# Reshaping a Minibinder Against a DinB Family Protein

Let us begin with the surface that the binder covered. On our target, a DinB family protein, it was a largely helical patch of proline, methionine and leucine side chains, bordered by aspartates and glutamates. Every structure and outcome here was predicted by computer, with no experimental test.

The target sequence: MESMTLFKYSRTSSLILLSKLDESLWDIQPEHWPNNIRWLAGHVYAEAEGFMHDADHDYEITRPDWMPLFLDGSRPSEWEGDVPSKEEILEALREQEGRIETFFSEKLHHKASKVRDLNGMKLETVDSALQFITWHEGIHLGDIKSLRLATK

The starting binder, 77 residues long: MPVFTEEDRERLAEVSGWSASRLAMFLRSFARNFGELSPEDKREFDRQLEAARRTGDASGLLAFLVKHYYRVARVRR

Folding the sequences together gives this model.
């Protein structure tokens, strides 16, 4: 269960940082920067939904209308106006933490429904997918911190 | 590559509750990745689209699109 503990720590860390950032900061995109805080927060949510759905196809994706806004390969410059608010994204991240914990806590050793191959690393178990989304969130928490500093 | 009519979009918007802009982005992304579906899934898509057009109820089509969207989108990466 150590991987679940680290996931919860990672999510708590993200929620603490994001909650401190006034919504007026969420769409600031410095010159040459590829995205903004809103995209990064939504991206953490959307990719976690996708990886955990691939880990177990019975885990149903919540908010599928968010996927084109936030999945890898999307960008804020392509948004057509109707984007989730800070509060909606924070709610989604809190709900996702609980859903993942409840759904997967007794399933970590299970084989993945779909094995993701990430440049030769295969996510063969639910646990490996959980560990991956935890690492992924950590990378983007660093991006959010850097973006915050660039917008001061 | 599938082509969604304005009427298809209106019916999908009704059953999903999604805004027109979110639905448009979703459908464009799905269409770009449609080729990644198996032949069997492409046939099921055709059945669901036809049923939605015939009955006016896009619930089955929406369920199909959501079920397969994430899988097809991730293959491209």
């Amino acid at each position: 269960m150590e991987s679940m503990t680290l996931f919860k720590y990672s999510r708590t860390s993200s929620l603490i940082l994001l909650s401190k950032l006034d919504e007026s900061l969420w769409d600031i995109q410095p010159e040459h920067w590829p995205n903004n805080i809103r995209w990064l927060a939504g991206h953490v949510y959307a990719e976690a939904e996708g990886f955990m759905h691939d880990a177990d196809h019975d885990y149903e994706i919540t908010r599928p209308d968010w996927m084109p806004l936030f999945l890898d390969g999307s960008r804020p410059s392509e948004w057509e106006g109707d984007v989730p608010s800070k509060e909606e994204i924070l709610e989604a991240l809190r709900e996702q933490e609980g859903r993942i914990e409840t759904f997967f806590s007794e399933k970590l050793h299970h084989k993945a429904s779909k094995v993701r191959d990430l440049n030769g690393m295969k996510l063969e178990t639910v646990d490996s997918a959980l560990q991956f989304i935890t690492w992924h969130e950590g990378i983007h928490l660093g991006d959010i911190k850097s973006l915050r500093l660039a917008t001061k | 590559m599938p082509v969604f009519t304005e009427e298809d979009r209106e019916r999908l918007a009704e059953v999903s509750g999604w805004s027109a802009s979110r639905l448009a982005m979703f459908l464009r992304s799905f269409a770009r990745n449609f080729g990644e579906l198996s032949p069997e899934d492409k046939r099921e898509f055709d059945r669901q689209l036809e049923a939605a057009r015939r009955t006016g109820d896009a619930s089955g089509l929406l369920a199909f699109l959501v079920k397969h969207y994430y899988r097809v989108a991730r293959v491209r990466r």

The binder met this patch mainly through its second and fourth helices. Each candidate was built from, and compared with, the best design at that point, which we will call the parent sequence.

## 1. Phe26→Leu

Phe26, in the binder's second helix, rested against target Pro64 and Pro68. Changing it to leucine was predicted to be damaging, so phenylalanine stayed. Leucine reached Pro68 but lost Pro64, suggesting that a broad aromatic ring covered these prolines better.

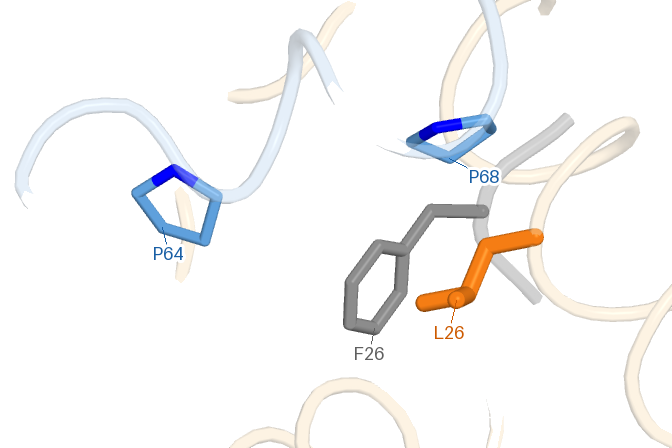
Phe26→Leu beside target Pro64 and Pro68, with the old side chain gray, the new one orange and target residues blue. Throughout, dashed lines are the polar contacts of just the one model drawn; only those that persist from model to model count as bonds in the text.

## 2. Met25→Asp

Next door, binder Met25 lay against target Leu69, Trp79 and Glu80. Aspartate here was predicted to be severely damaging and was discarded. The binder could no longer be placed reliably, plausibly because a negative charge suited neither the hydrophobic residues nor the acidic Glu80.

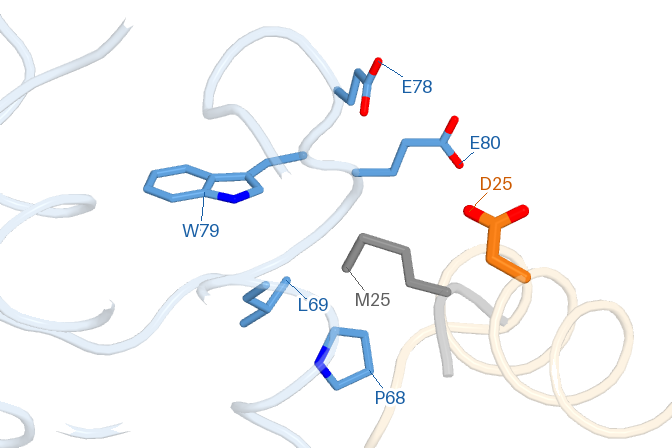
Met25→Asp, with target Leu69, Trp79 and Glu80.

## 3. Met25→Ile

This candidate gave isoleucine the same seat, facing target Leu69, Trp79 and Glu80. The change was predicted to be tolerated, without benefit, and the parent sequence stood. Isoleucine touched target Pro68 and Leu69, so a shorter hydrophobic side chain apparently sufficed.

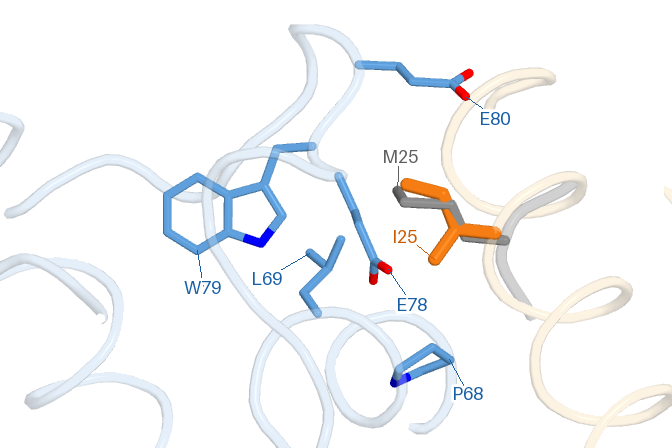
Met25→Ile, with target Pro68, Leu69, Trp79 and Glu80.

## 4. Ser29→Asn and Arg77→Gln

Binder Ser29, in the second helix, had no regular partner, while the terminal Arg77 formed a salt bridge with target Asp72. Together, the changes were predicted to be advantageous, and this candidate became the parent sequence.

Asn29 only grazed target Pro68, and Gln77 held no lasting contact. Elsewhere, binder Phe26 gained contact with target Met67, and binder Arg76 with target Gly73. That resettling may have outweighed the lost salt bridge, but we cannot credit either change alone.

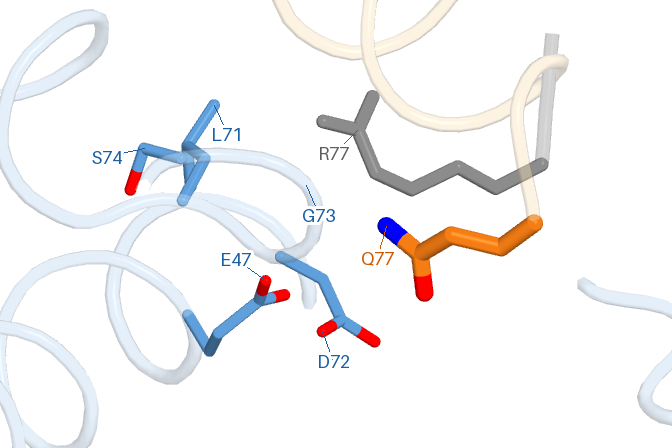
Arg77→Gln, with target Glu47, Asp72 and Gly73.

## 5. Ser19→Asp, Arg22→Tyr and Arg28→Tyr

Now consider the target's acidic border. Binder Ser19 hydrogen-bonded to target Asp82, binder Arg22 formed salt bridges with Asp65 and Asp82, and binder Arg28 paired with Glu80. Replacing all three was predicted to be highly damaging, and none was kept. No dependable binding arrangement emerged, probably because the changes removed positive charges and added a negative one opposite an acidic surface.

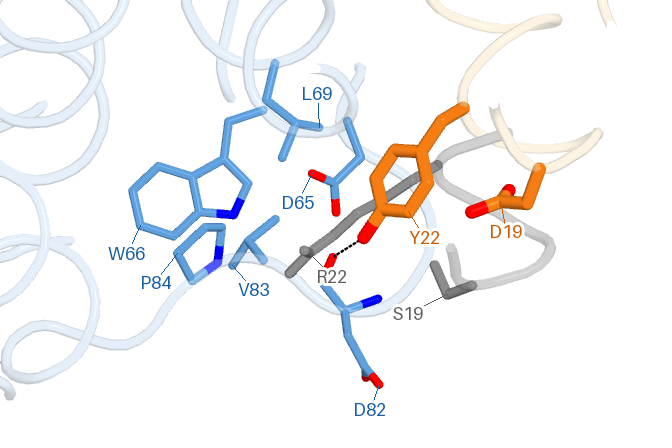
Arg22→Tyr and Ser19→Asp, with target Asp65, Asp82 and Pro84.

## 6. Val66→Leu

In the binder's fourth helix, Val66 sat against target Pro64. Leucine was predicted to be strongly damaging, so valine remained. The new side chain still met Pro64, and binder Val75 reached target Phe51, but contacts with target Met67, Gly73 and the Ala46 backbone were lost. Perhaps the extra bulk nudged the helix out of position.

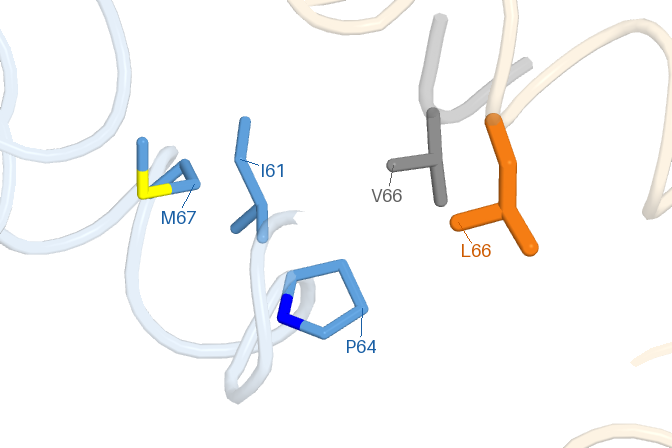
Val66→Leu, with target Ile61, Pro64 and Met67.

## 7. Trp18→Arg, Arg22→Lys and Gln77→Met

Trp18, in a binder loop, covered target Pro64 and Asp65. Binder Arg22 held target Asp65 and Asp82, including the latter's backbone, while Gln77 had no stable partner. The prediction was severely damaging, and the candidate was dropped.

Its position on the target was uncertain. Losing the tryptophan ring may have mattered, as may lysine's inability to reproduce arginine's spread of hydrogen bonds, but these effects were not separated.

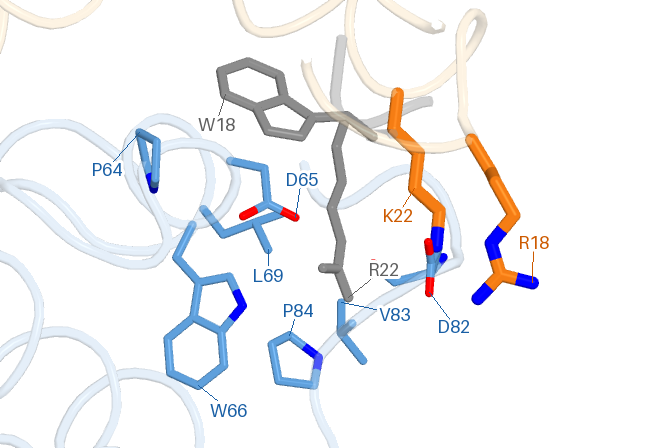
Arg22→Lys and Trp18→Arg, overlaid on the parent's pose, with target Pro64, Asp65 and Asp82.

## 8. Arg9→Val

Arg9, in the binder's first helix, made no consistent contact with the target. Valine was predicted to be neutral and was not adopted. It made no contact either, as we might expect away from the interface.

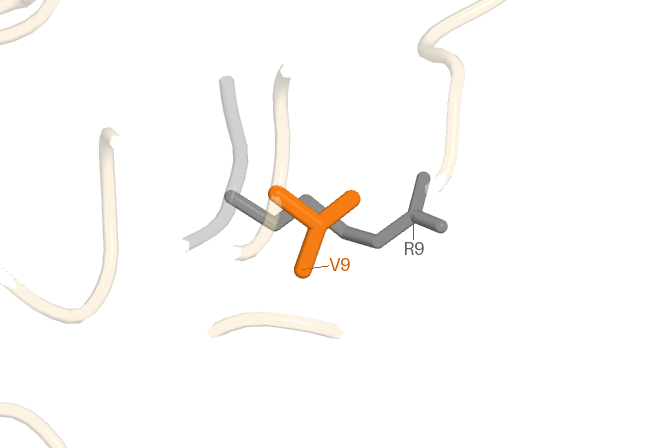
Arg9→Val, with no target residue near enough to draw.

## 9. Ser21→Glu, Arg28→Phe and Arg71→Lys

Binder Ser21 brushed target Glu80 and Asp82, binder Arg28 paired with Glu80, and binder Arg71 sat near the similarly charged target Lys114. This combination was predicted to be very damaging, leaving the parent sequence in place. Without a trustworthy complex we can only infer a cause: adding glutamate and removing arginine may have turned attraction to the acidic border into repulsion.

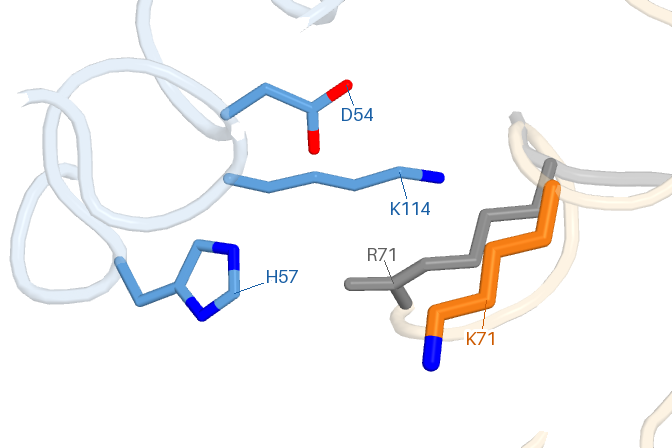
Arg71→Lys, overlaid on the parent's pose, with target Asp54, His57 and Lys114.

## 10. Met25→Phe

In this parent sequence, binder Met25 touched target Pro68 and Leu69. Phenylalanine was predicted to be tolerated, with no clear gain, so methionine stayed.

The ring kept those partners and extended to target Glu78, Trp79 and Glu80. Losses elsewhere, including the hydrogen bond from binder Arg22 to the target's Asp82 backbone, may have offset the wider coverage.

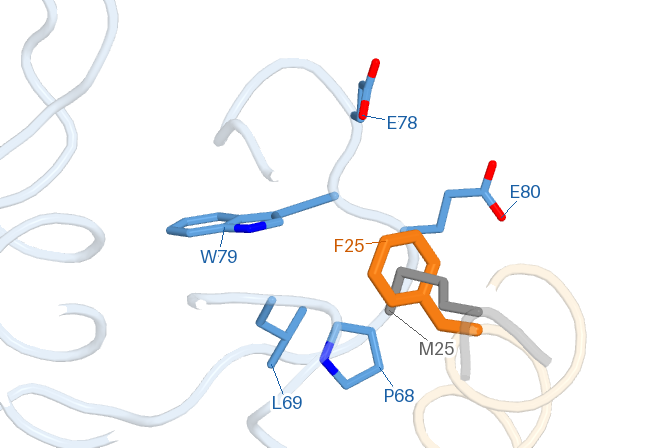
Met25→Phe, with target Pro68, Leu69, Glu78, Trp79 and Glu80.

## 11. Ser21→Tyr, Phe26→Val and Val66→Tyr

Binder Ser21 skimmed target Glu80 and Asp82, while binder Phe26 leaned on Met67 and Pro68, and binder Val66 on Pro64. The three changes were predicted to be heavily damaging and were set aside. No convincing placement was found. Shrinking position 26 and enlarging position 66 had each been unfavorable before, so poor fit around the prolines was a reasonable suspect.

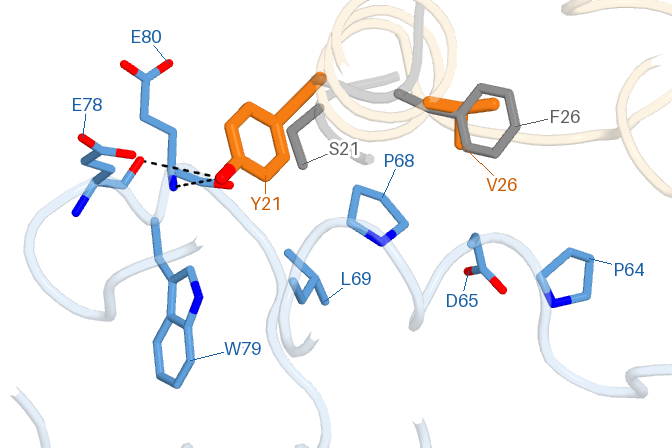
Ser21→Tyr and Phe26→Val, with target Pro64, Pro68 and Glu80.

## 12. Arg71→Tyr

Arg71, on the binder's fourth helix, held its positive charge near target Lys114. Tyrosine was predicted to be tolerated but no better, and was not retained. It lay against Lys114, while binder Tyr70 traded a hydrogen bond to the target's Ala46 backbone for one to Arg116. Any relief from repulsion may have been balanced by lost packing along the second helix.

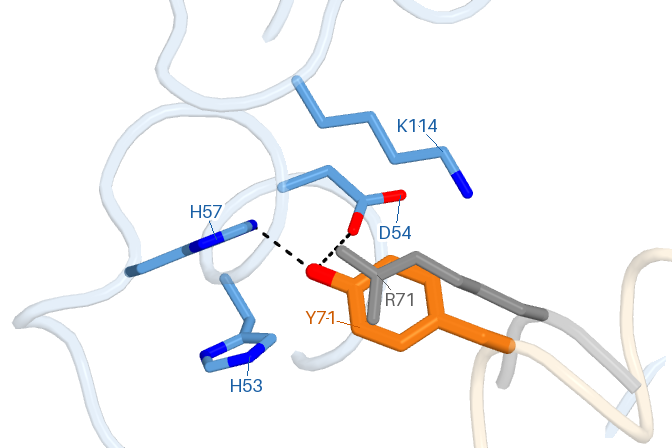
Arg71→Tyr, with target His53, Asp54, His57 and Lys114.

## 13. Met25→Phe, Asn33→Leu and Arg71→Asp

Here binder Met25 touched target Pro68 and Leu69, binder Asn33 had no settled partner, and binder Arg71 faced target Lys114. The combination was predicted to be advantageous, and all three changes entered the parent sequence.

Asp71 formed a salt bridge with Lys114, although it also approached the negative target Asp54. Phe25 again spread to target Glu78, Trp79 and Glu80, while Leu33 stayed out of contact. Charge reversal was an appealing explanation, since Phe25 alone had been neutral, but Asp71 was never tried by itself.

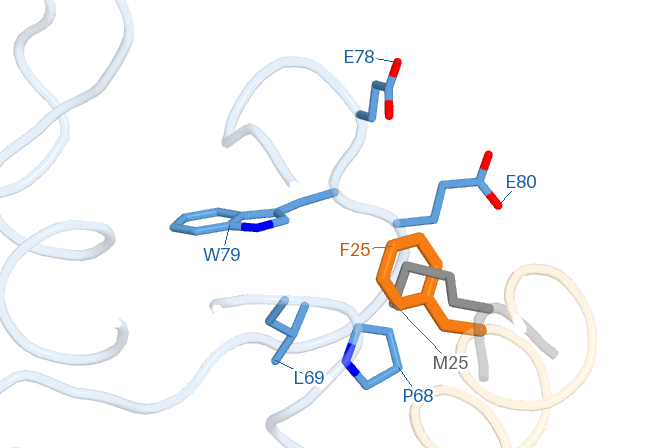
Met25→Phe, with target Pro68, Leu69 and Glu78 through Glu80.

## 14. Val72→Leu

Binder Val72, in the fourth helix, had no persistent contact with the target. Leucine was predicted to be advantageous and was carried forward. It had no target partner either. Elsewhere, binder Ser21 gained a hydrogen bond to the target's Asp82 backbone, and binder Tyr69 lost touch with target Leu71. These contacts did not readily explain the gain.

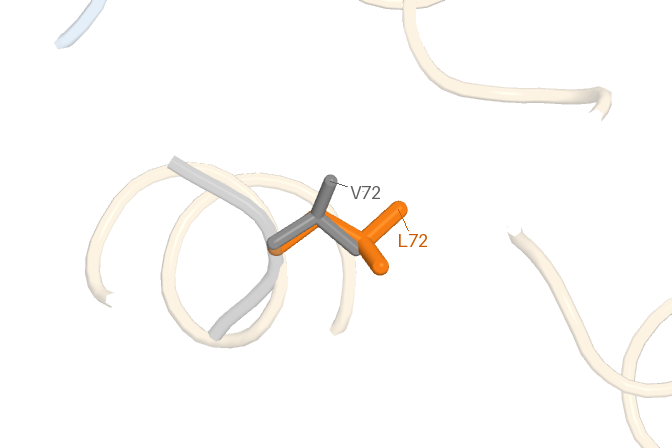
Val72→Leu, with no target residue close enough to show.

## 15. Val75→Ala

One turn along, binder Val75 also lacked a regular partner. Trimming it to alanine was predicted to be tolerated, with little effect, and the parent sequence was unchanged. Alanine likewise stayed clear of the target, suggesting that the interface asked little of this side chain.

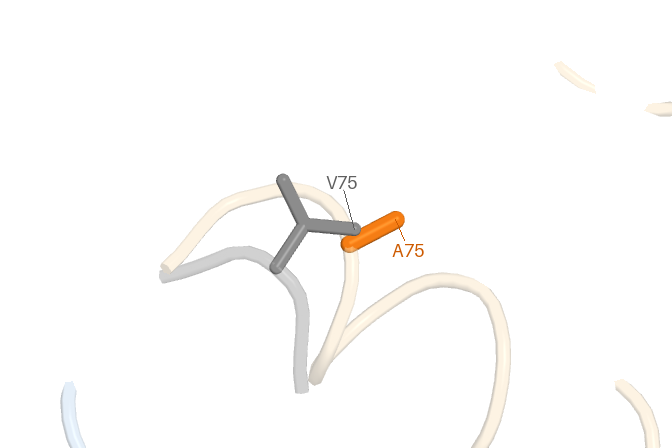
Val75→Ala, with no target residue within drawing range.

## 16. Ser21→Gly, Tyr70→Phe and Gln77→Arg

By now, binder Ser21 hydrogen-bonded to target Asp82. Binder Tyr70 nestled against target Ile61 and Met67 and hydrogen-bonded to Asp54, Arg116 and the Gly50 backbone. Binder Gln77 touched target Asp72 and hydrogen-bonded to Glu47 and Arg116. Changing all three was predicted to be damaging, and the candidate was discarded.

Phe70 met target Gly50, His53 and Ile61, while Gly21 and Arg77 merely grazed target Asp82 and Asp72, respectively. The hydrogen bonds vanished at all three positions, which probably contributed, though no single change could be blamed.

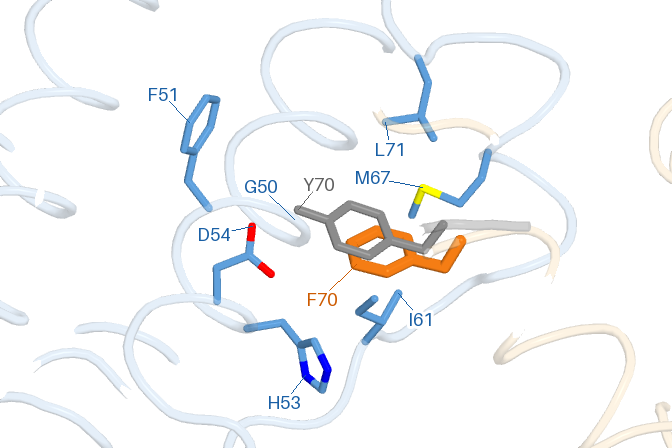
Tyr70→Phe, with target Gly50, His53, Asp54, Ile61 and Met67.

## What this target wants from a binder

The best design was candidate 14, carrying Met25→Phe, Ser29→Asn, Asn33→Leu, Arg71→Asp, Val72→Leu and Arg77→Gln. Together, these changes were predicted to be highly advantageous over the start, and the interface was modelled with confidence.

Its sequence: MPVFTEEDRERLAEVSGWSASRLAFFLRNFARLFGELSPEDKREFDRQLEAARRTGDASGLLAFLVKHYYDLARVRQ

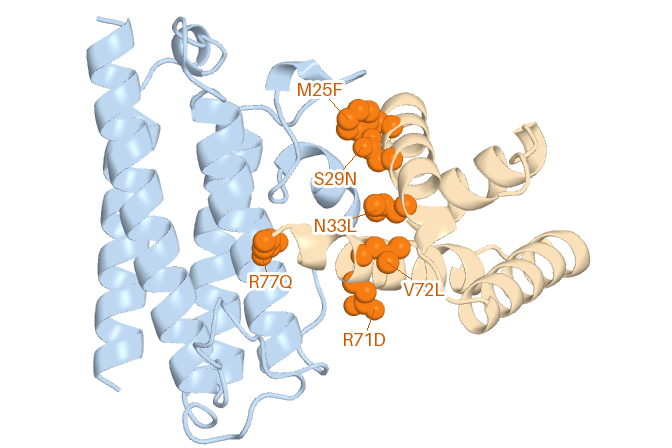
The whole final complex, with the target pale blue, the binder pale orange and side chains that differ from the start as orange spheres.

So what should we take away? The predictions favor close hydrophobic coverage of the target from Pro64 to Leu69. On the binder, that means aromatic rings at 18, 26 and 69, a compact valine at 66, and a nonpolar residue at 25, where shape was flexible.

Around that center, they favor binder Arg22 and Arg28 opposite target Asp65, Asp82 and Glu80, with small hydrogen-bonding serines at 19 and 21. At the other edge, the favored design placed its Tyr70 and Arg74 against target Asp54, its Asp71 against Lys114, and its Gln77 against Glu47 and Arg116. Support for these polar choices came from modelled contacts and grouped changes, whereas binder Leu72 helped on its own, for unclear reasons.

The predictions discourage aspartate at binder position 25, a smaller residue at 26, extra bulk at 66, and combinations that strip away hydrogen bonds or positive charge facing the target's acidic border.